# Mutational analysis of a nanobody designed against arsenate reductase

The target was arsenate reductase from Polynucleobacter: MITLYHNTKCKTSRDTLEILENSGEPHQVVLYLTTPPSEAELRHIIKATGGSVRDILRQKGTPFEELDLGNPQWSDEDLIGFMLQHPILMNRPIAINGNQGALCRPPEKILDLLS

The starting binder was a 121-residue nanobody (VHH): QVQLQESGGGLEQPGGSLRLSCATSGVDMTGLTMGWYRQAPGKQRELVATFLGDRGTAYADFVEGRFTISRDNAKNTVYLQMNGLRPEDTAVYYCHAVSVDVEIERVDSYWGQGTQVTVSS

Predicted starting complex, target first:
């Protein structure tokens, strides 16, 4: 079962969903801006995508600059807190299959998660 | 219109304390991410402390446990308790508020006028 964390306004996210739908793979779609991940879900996402919070941290179109999040002083715990407060800071799309995950940029990375 | 008004700055000796206040008006404070920034002469504005919604707070490393951010929602006021003041804390301190509209992906940032904190050397 693949979970896709999806933003309908993002072309990369829409393209990724199209690939997933065409694959026939069992999946669910989470509109994470309206149904934000819990803390446990976000920590799982980070672990599954390689363990780097900054690798899934979105900059453009978010309060990244206003909150000075590029500053290396912020710990992973701080960044997780900011992302829970502002789900828009989560980069997209992210696909999770059990303990494996990927930021699907480019969209074709979702193919690595198919059974 | 959203307005932020800081107060409580002043001159203090090293090791002293100050309590800054930020009164908000024109908006329900619960819809905003609020915090404190500072700017020393010739330096970039830097984050001091911020709320992370209901999850807690975040502090810059240089705070080193000396400052505490708090709020009183009934009074629409955010505070910064500053203890153990040092000469390098000398700066203008600004209250800051961020609102995010996820539907149009718009970030709005609001700043107060600032309050001067001066710690003698």
């Amino acid at each position: 079962m693949i979970t896709l964390y999806h933003n309908t306004k993002c072309k990369t996210s829409r393209d990724t969903l199209e690939i997933l739908e065409n694959s026939g793979e069992p999946h669910q779609v989470v509109l994470y801006l309206t149904t934000p991940p819990s803390e446990a879900e976000l920590r799982h996402i980070i672990k599954a995508t390689g363990g780097s919070v900054r690798d899934i941290l979105r900059q453009k179109g978010t309060p990244f600059e206003e909150l000075d999040l590029g500053n290396p002083q912020w710990s992973d715990e701080d960044l997780i807190g900011f992302m829970l407060q502002h789900p828009i800071l989560m980069n997209r799309p992210i696909a999770i299959n059990g303990n494996q995950g990927a930021l699907c940029r480019p969209p074709e990375k979702i193919l690595d998660l198919l059974s | 219109q959203v307005q932020l008004q800081e107060s409580g700055g002043g001159l203090e000796q090293p090791g002293g304390s100050l309590r800054l206040s930020c009164a908000t008006s024109g908006v329900d404070m619960t819809g905003l991410t609020m915090g404190w920034y500072r700017q020393a002469p010739g330096k970039q504005r830097e984050l001091v402390a911020t709320f992370l919604g209901d999850r807690g707070t975040a502090y810059a490393d240089f705070v080193e446990g000396r400052f505490t951010i708090s709020r009183d929602n009934a009074k629409n006021t955010v505070y910064l308790q500053m203890n153990g003041l040092r000469p390098e804390d000398t700066a203008v301190y600004y209250c800051h508020a961020v609102s995010v509209d996820v539907e149009i992906e718009r970030v709005d940032s609001y700043w107060g006028q600032g309050t001067q904190v001066t710690v003698s050397s």

The site comprised target helix residues, including P63, E66, L67, F82, Q85 and I88, and loop residues, including N7, K9, R58, W74 and H86. Initially, the binder's CDR1 and CDR2 met the region around F82 and Q85, CDR3 covered P63 and reached N7, K9 and R58, and the framework contacted E66, Q73 and W74.

All structures and outcomes were computed, and no binder was made or assayed. Numbering is sequential along each chain and follows no antibody scheme. Every mutation was in the binder, and each variant was compared with the baseline, the best design at that point.

## G31D and I104T

Combining G31D in CDR1 with I104T in CDR3 left predicted affinity about the same. Neither position held a steady target contact before or after, which may explain the tolerance.

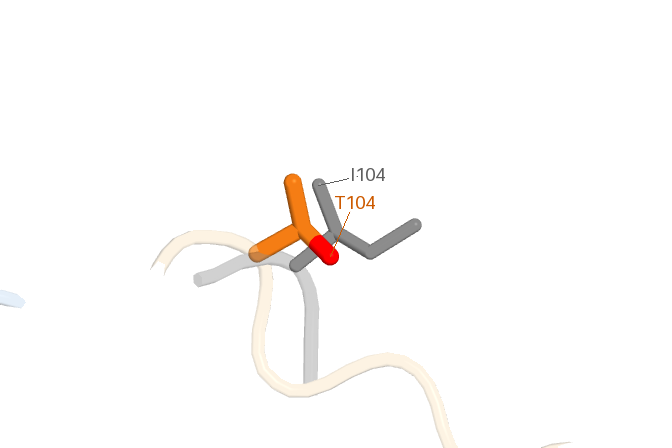
I104T is shown with the old side chain gray and the new one orange; target residues, blue in close-ups, are too distant to appear here. These views use one predicted model apiece and draw its polar contacts as dashes; some don't hold up in repeat predictions, and the text doesn't count them.

## V102N and E105W

The CDR3 variant V102N/E105W underperformed severely in silico. Binder E105 had made a hydrogen bond to target N7, a salt bridge with R58 and a contact with I88, whereas tryptophan rested against K9 and L33. Position 102 only grazed target L33 in either form, so the lost polar pairing was the likelier cause.

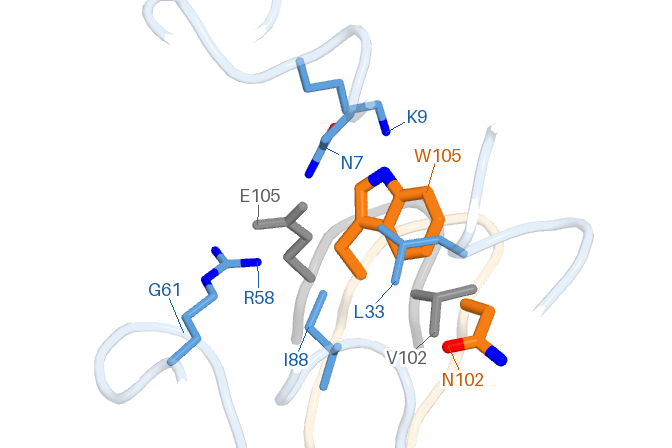
E105W and V102N are shown with target N7, K9, L33 and R58.

## Y59R and E103K

Y59R in CDR2 and E103K in CDR3 made little computed difference. Position 59 remained at the fringe of target W74. Position 103 kept its hydrogen bond to target K9 despite the charge reversal, presumably because that bond used the binder's backbone.

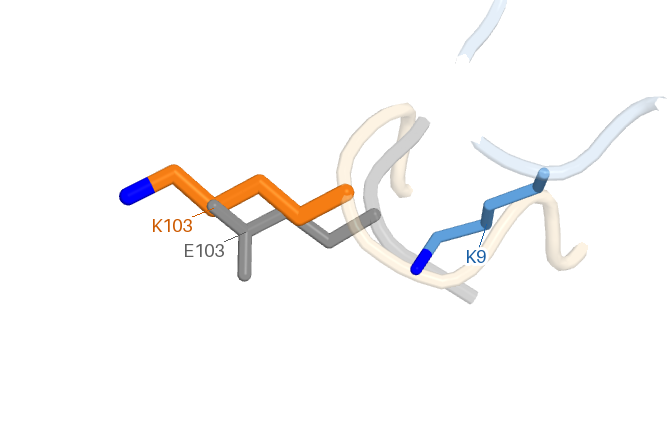
E103K appears beside target K9.

## G53D, Y59H and V107W

Predicted affinity was lower with G53D, Y59H and V107W. Position 53 lost its backbone hydrogen bond to target Q85, while position 59 stayed peripheral. Tryptophan added target E66 to valine's contacts with T62 and P63, and binder V100 shifted from target I88 to H86, perhaps because the larger ring displaced CDR3.

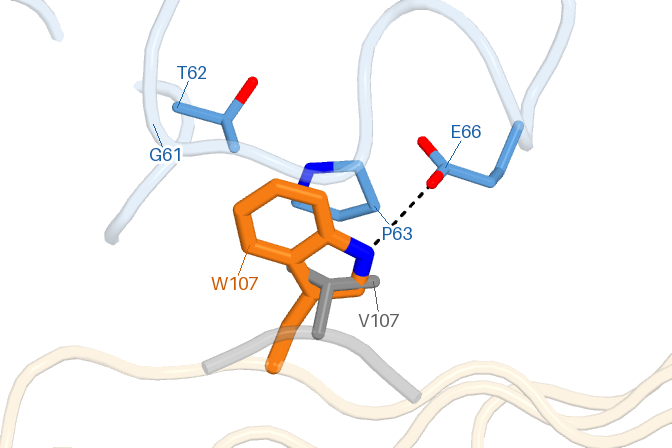
V107W is drawn with target T62, P63 and E66.

## Y59F and V100I

The Y59F/V100I variant roughly matched the baseline in silico. Isoleucine retained target P63 and I88 and also reached H86, while phenylalanine only skimmed W74. Binder E103 gained a salt bridge with target K9, but the added contacts brought no evident benefit.

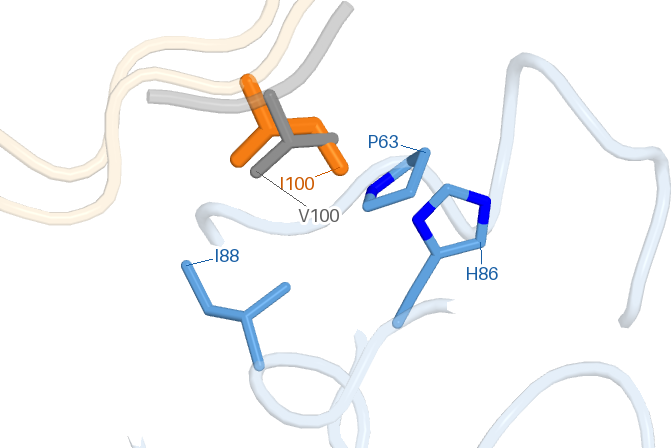
V100I is shown among target P63, H86 and I88.

## G53S and A58G

With G53S and A58G in CDR2, predicted affinity was essentially unchanged. Binder positions 53 and 33 lost hydrogen bonds to target Q85, and removing the alanine methyl ended a contact with target F82. These interactions may have been dispensable, or offset by a new salt bridge from binder E103 to target K9.

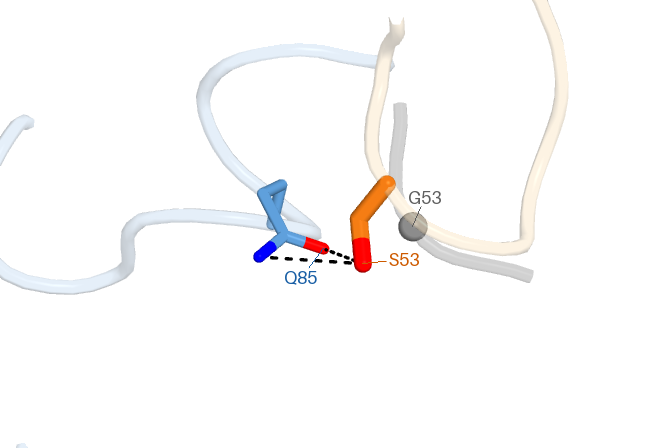
G53S appears next to target Q85.

## T33R, G53S and Y59R

Together, T33R, G53S and Y59R gave far lower predicted affinity. The binder could not be placed reliably on the target, so no new contacts could be assigned. Because the other mutations had been tolerated earlier, suspicion fell on T33R: a long arginine may not fit where threonine had hydrogen-bonded to target Q85 and H86.

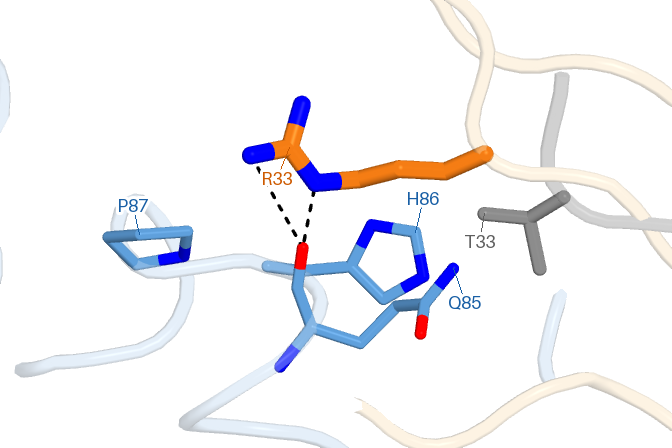
T33R is drawn with target Q85, H86 and P87.

## L52F and D54L

The CDR2 pair L52F and D54L performed on a par with the baseline in silico. Phenylalanine preserved leucine's contacts with target G81 and F82 and extended to Q85. Position 54 had only a glancing contact with Q85, whether charged or hydrophobic.

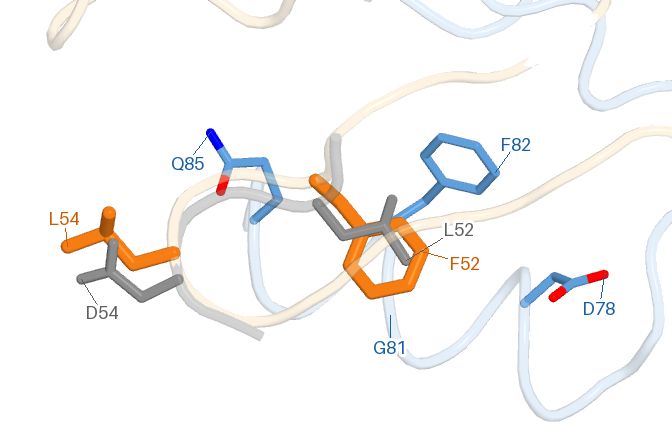
L52F and D54L are shown with target G81, F82 and Q85.

## R55K and A58G

Predicted affinity held steady with R55K and A58G. Lysine stayed against target L84 and added a salt bridge with E39. Meanwhile, position 58 lost target F82 and binder D61 lost its backbone hydrogen bond to target Q73, so gains and losses may have cancelled.

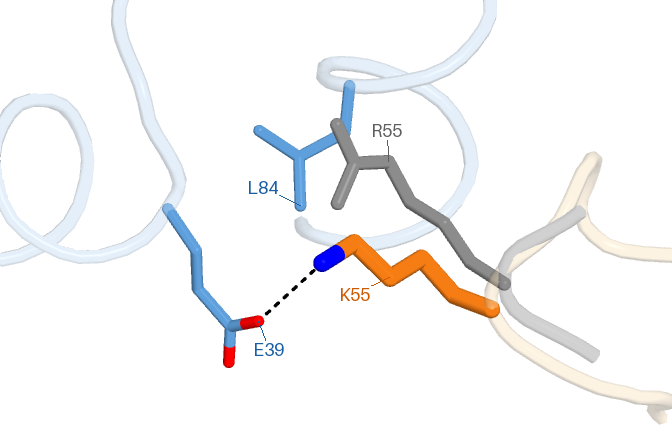
R55K appears with target E39 and L84.

## L52Y and I104T

The L52Y/I104T variant outperformed the starting design in silico and became the baseline. Tyrosine added target Q85 to the G81 and F82 contacts, while threonine merely brushed K9. Hydrogen bonding to Q85 passed from binder T33 and G53 to the backbone of G31, and binder R55 also settled against it. This rearrangement may have mattered, since phenylalanine at 52 had reached the same residues without benefit, but neither mutation was tried alone.

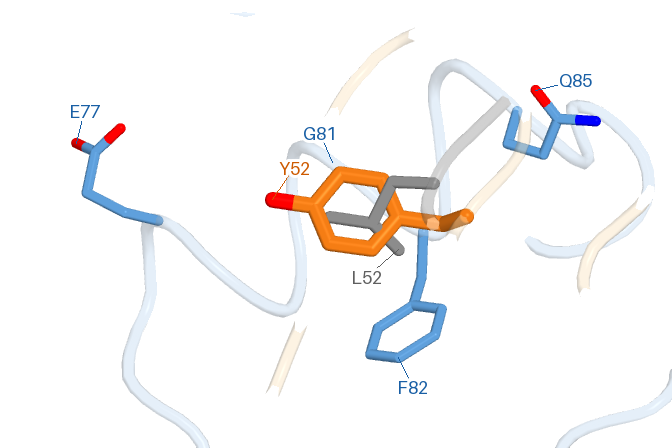
L52Y is drawn with target G81, F82 and Q85.

## A58L, Y59R and V100F

Predicted affinity fell sharply with A58L, Y59R and V100F. Binder A58 had nestled against target W74 and F82, whereas leucine met D78 instead. Position 59 lost its faint contacts, and position 100 lost target H86. Binder Y52 also parted from target F82, and Y37 from the backbone of target E66, suggesting that added bulk disturbed the wider fit.

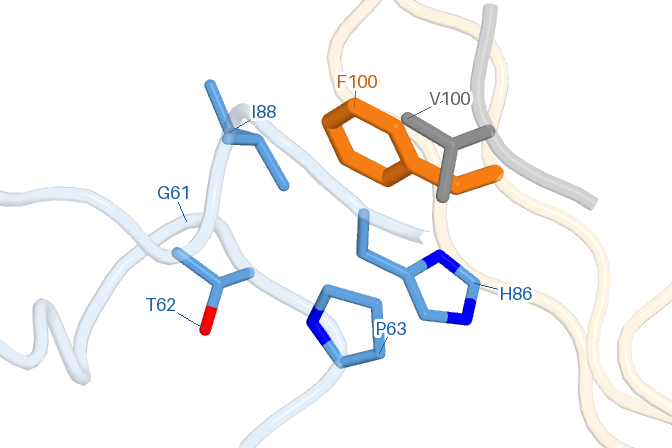
V100F is shown with target P63, H86 and I88.

## G31R, Y52R and V98F

G31R, Y52R and V98F raised predicted affinity, and all three were carried forward. Valine at 98 had touched only target P63, whereas phenylalanine also spanned E66, L67 and H86, plausibly filling spare room. Binder R52 kept target F82 and donated a hydrogen bond to the D78 backbone, while position 31 lost its bond to target Q85. The individual contributions could not be separated.

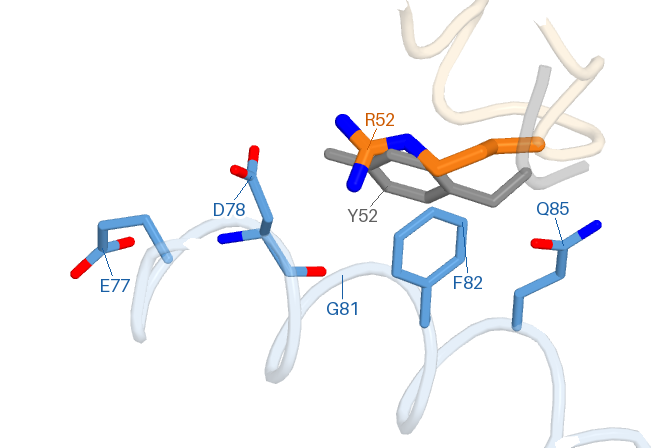
Y52R appears with target D78, G81, F82 and Q85.

## T50W, R55N and V107F

The variant carrying T50W, R55N and V107F greatly underperformed the new baseline in silico. Tryptophan added target L67 to the existing F82 contact, and position 55 remained unengaged. Phenylalanine at 107 kept target E66 but lost T62 and P63, and binder E103 lost its salt bridge with target K9. Either aromatic ring may have been too large for its position.

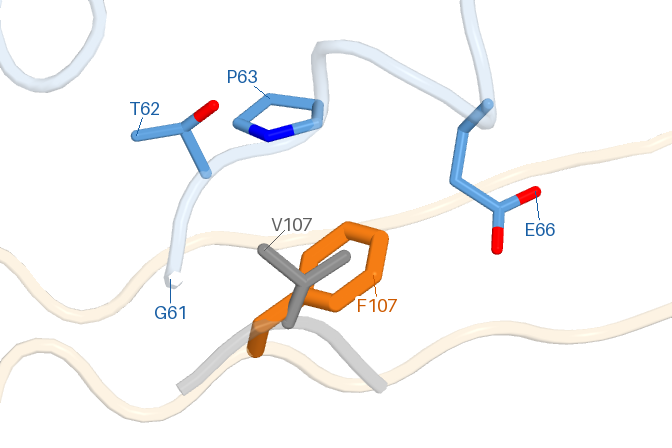
V107F is drawn with target T62, P63 and E66.

## R52L and V107I

Restoring leucine through R52L, together with V107I, lowered predicted affinity. Leucine still lay against target F82, but its hydrocarbon side chain could not replace the hydrogen bond to the D78 backbone. Isoleucine retained target T62 and P63 but not E66. Either loss could have contributed.

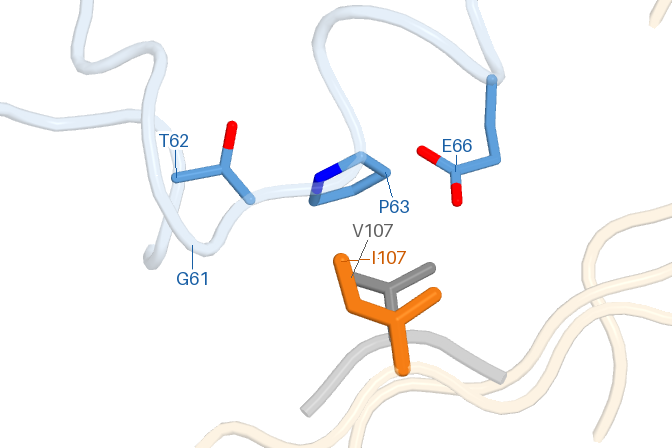
V107I is shown beside target T62, P63 and E66.

## F98M and E103Y

In CDR3, F98M with E103Y underperformed in silico. Methionine reached the same target residues as phenylalanine, though a flexible chain may fill that space less well. Tyrosine exchanged both the backbone hydrogen bond and the salt bridge with target K9 for a contact with T34. The tolerated E103K had kept the backbone bond, suggesting that it mattered more than the charge.

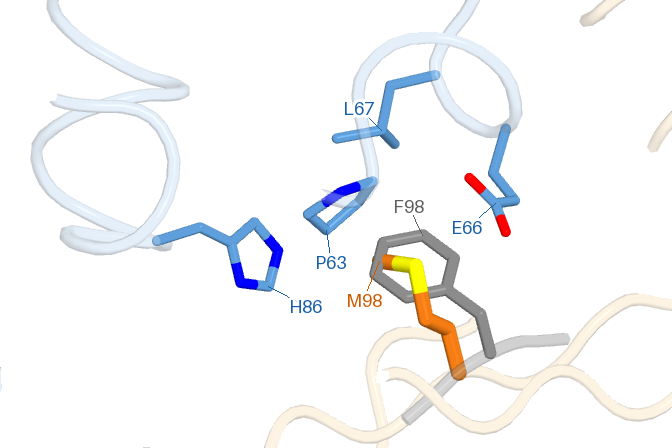
F98M appears among target P63, E66, L67 and H86.

## R52K and V107S

Predicted affinity was far lower for R52K with V107S. Lysine kept target F82 and replaced the bond to the D78 backbone with a salt bridge to its side chain. The small, polar serine lost target T62 and P63 and scarcely reached E66. The new charge pair apparently could not compensate for these losses.

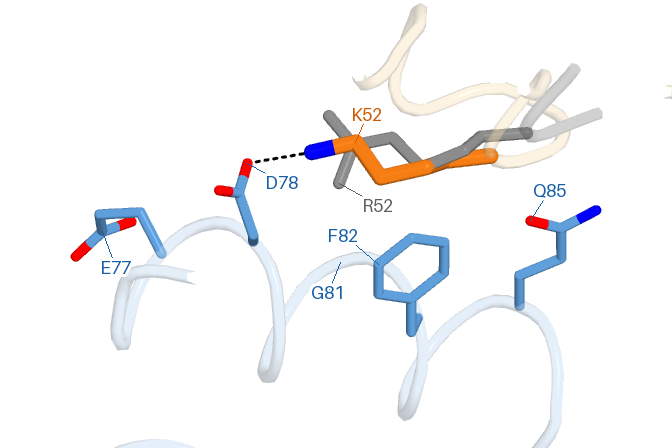
R52K is drawn with target D78 and F82.

## D54N and R55H

The D54N/R55H variant outperformed the baseline in silico, and both mutations were retained. Neither CDR2 position had held a steady contact in the baseline. Both now formed backbone hydrogen bonds to target Q85, and histidine also leaned against it. The new side chains may therefore have favored a loop shape that presented the backbone to Q85.

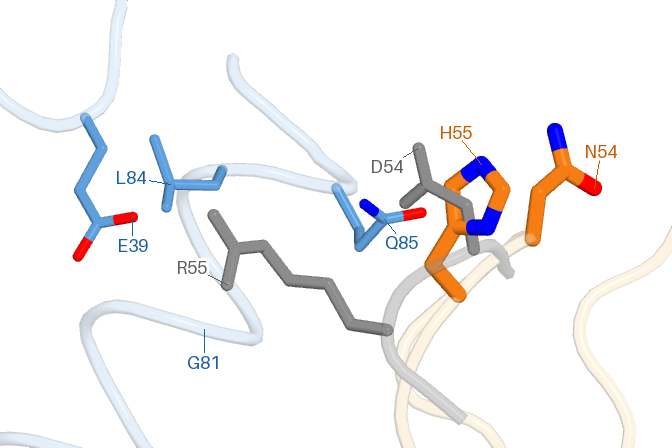
D54N and R55H are shown with target E39, G81, L84 and Q85.

## The resulting design and the preferences of the site

The best design carried G31R, L52R, D54N, R55H, V98F and I104T. Its interface was modelled with confidence, and its predicted affinity was far higher than that of the starting nanobody.

Its sequence was: QVQLQESGGGLEQPGGSLRLSCATSGVDMTRLTMGWYRQAPGKQRELVATFRGNHGTAYADFVEGRFTISRDNAKNTVYLQMNGLRPEDTAVYYCHAFSVDVETERVDSYWGQGTQVTVSS

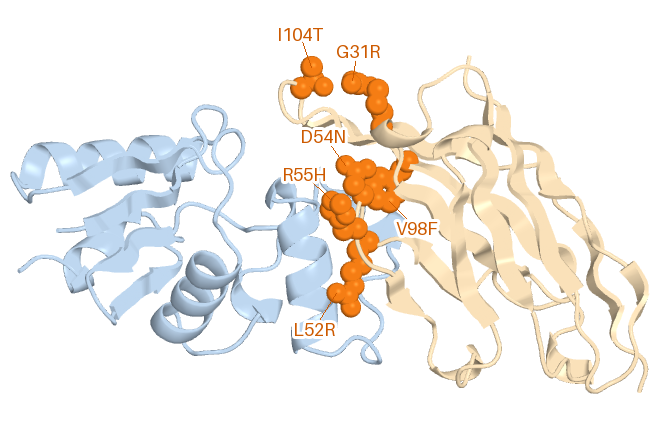
The final complex shows the target in pale blue and the binder in pale orange, with side chains that differ from the start as orange spheres.

Because mutations always came in combination, preferences at single positions remained inferences. In CDR3, the predictions favored phenylalanine at 98 against target P63, E66, L67 and H86, valine or isoleucine at 100, and valine at 107. Beside this hydrophobic group, they favored glutamate at 105 for target N7 and R58, and a backbone hydrogen bond from 103 to target K9.

In CDR2, they favored asparagine at 54 with histidine at 55, facing target Q85, and arginine at 52. In the final model, that arginine lay against target G81 and F82 and made a backbone hydrogen bond to H86, so its earlier D78 bond appeared dispensable. Framework Y37, L47 and D61 supported the interface at target E66, W74 and Q73, respectively.

The predictions disfavored variants that replaced binder V107 or E105, or that placed much larger side chains at 33, 50, 58 or 100. Overall, they favored an aromatic ring at 98, compact residues around it, and preserved polar contacts with target K9, R58 and Q85.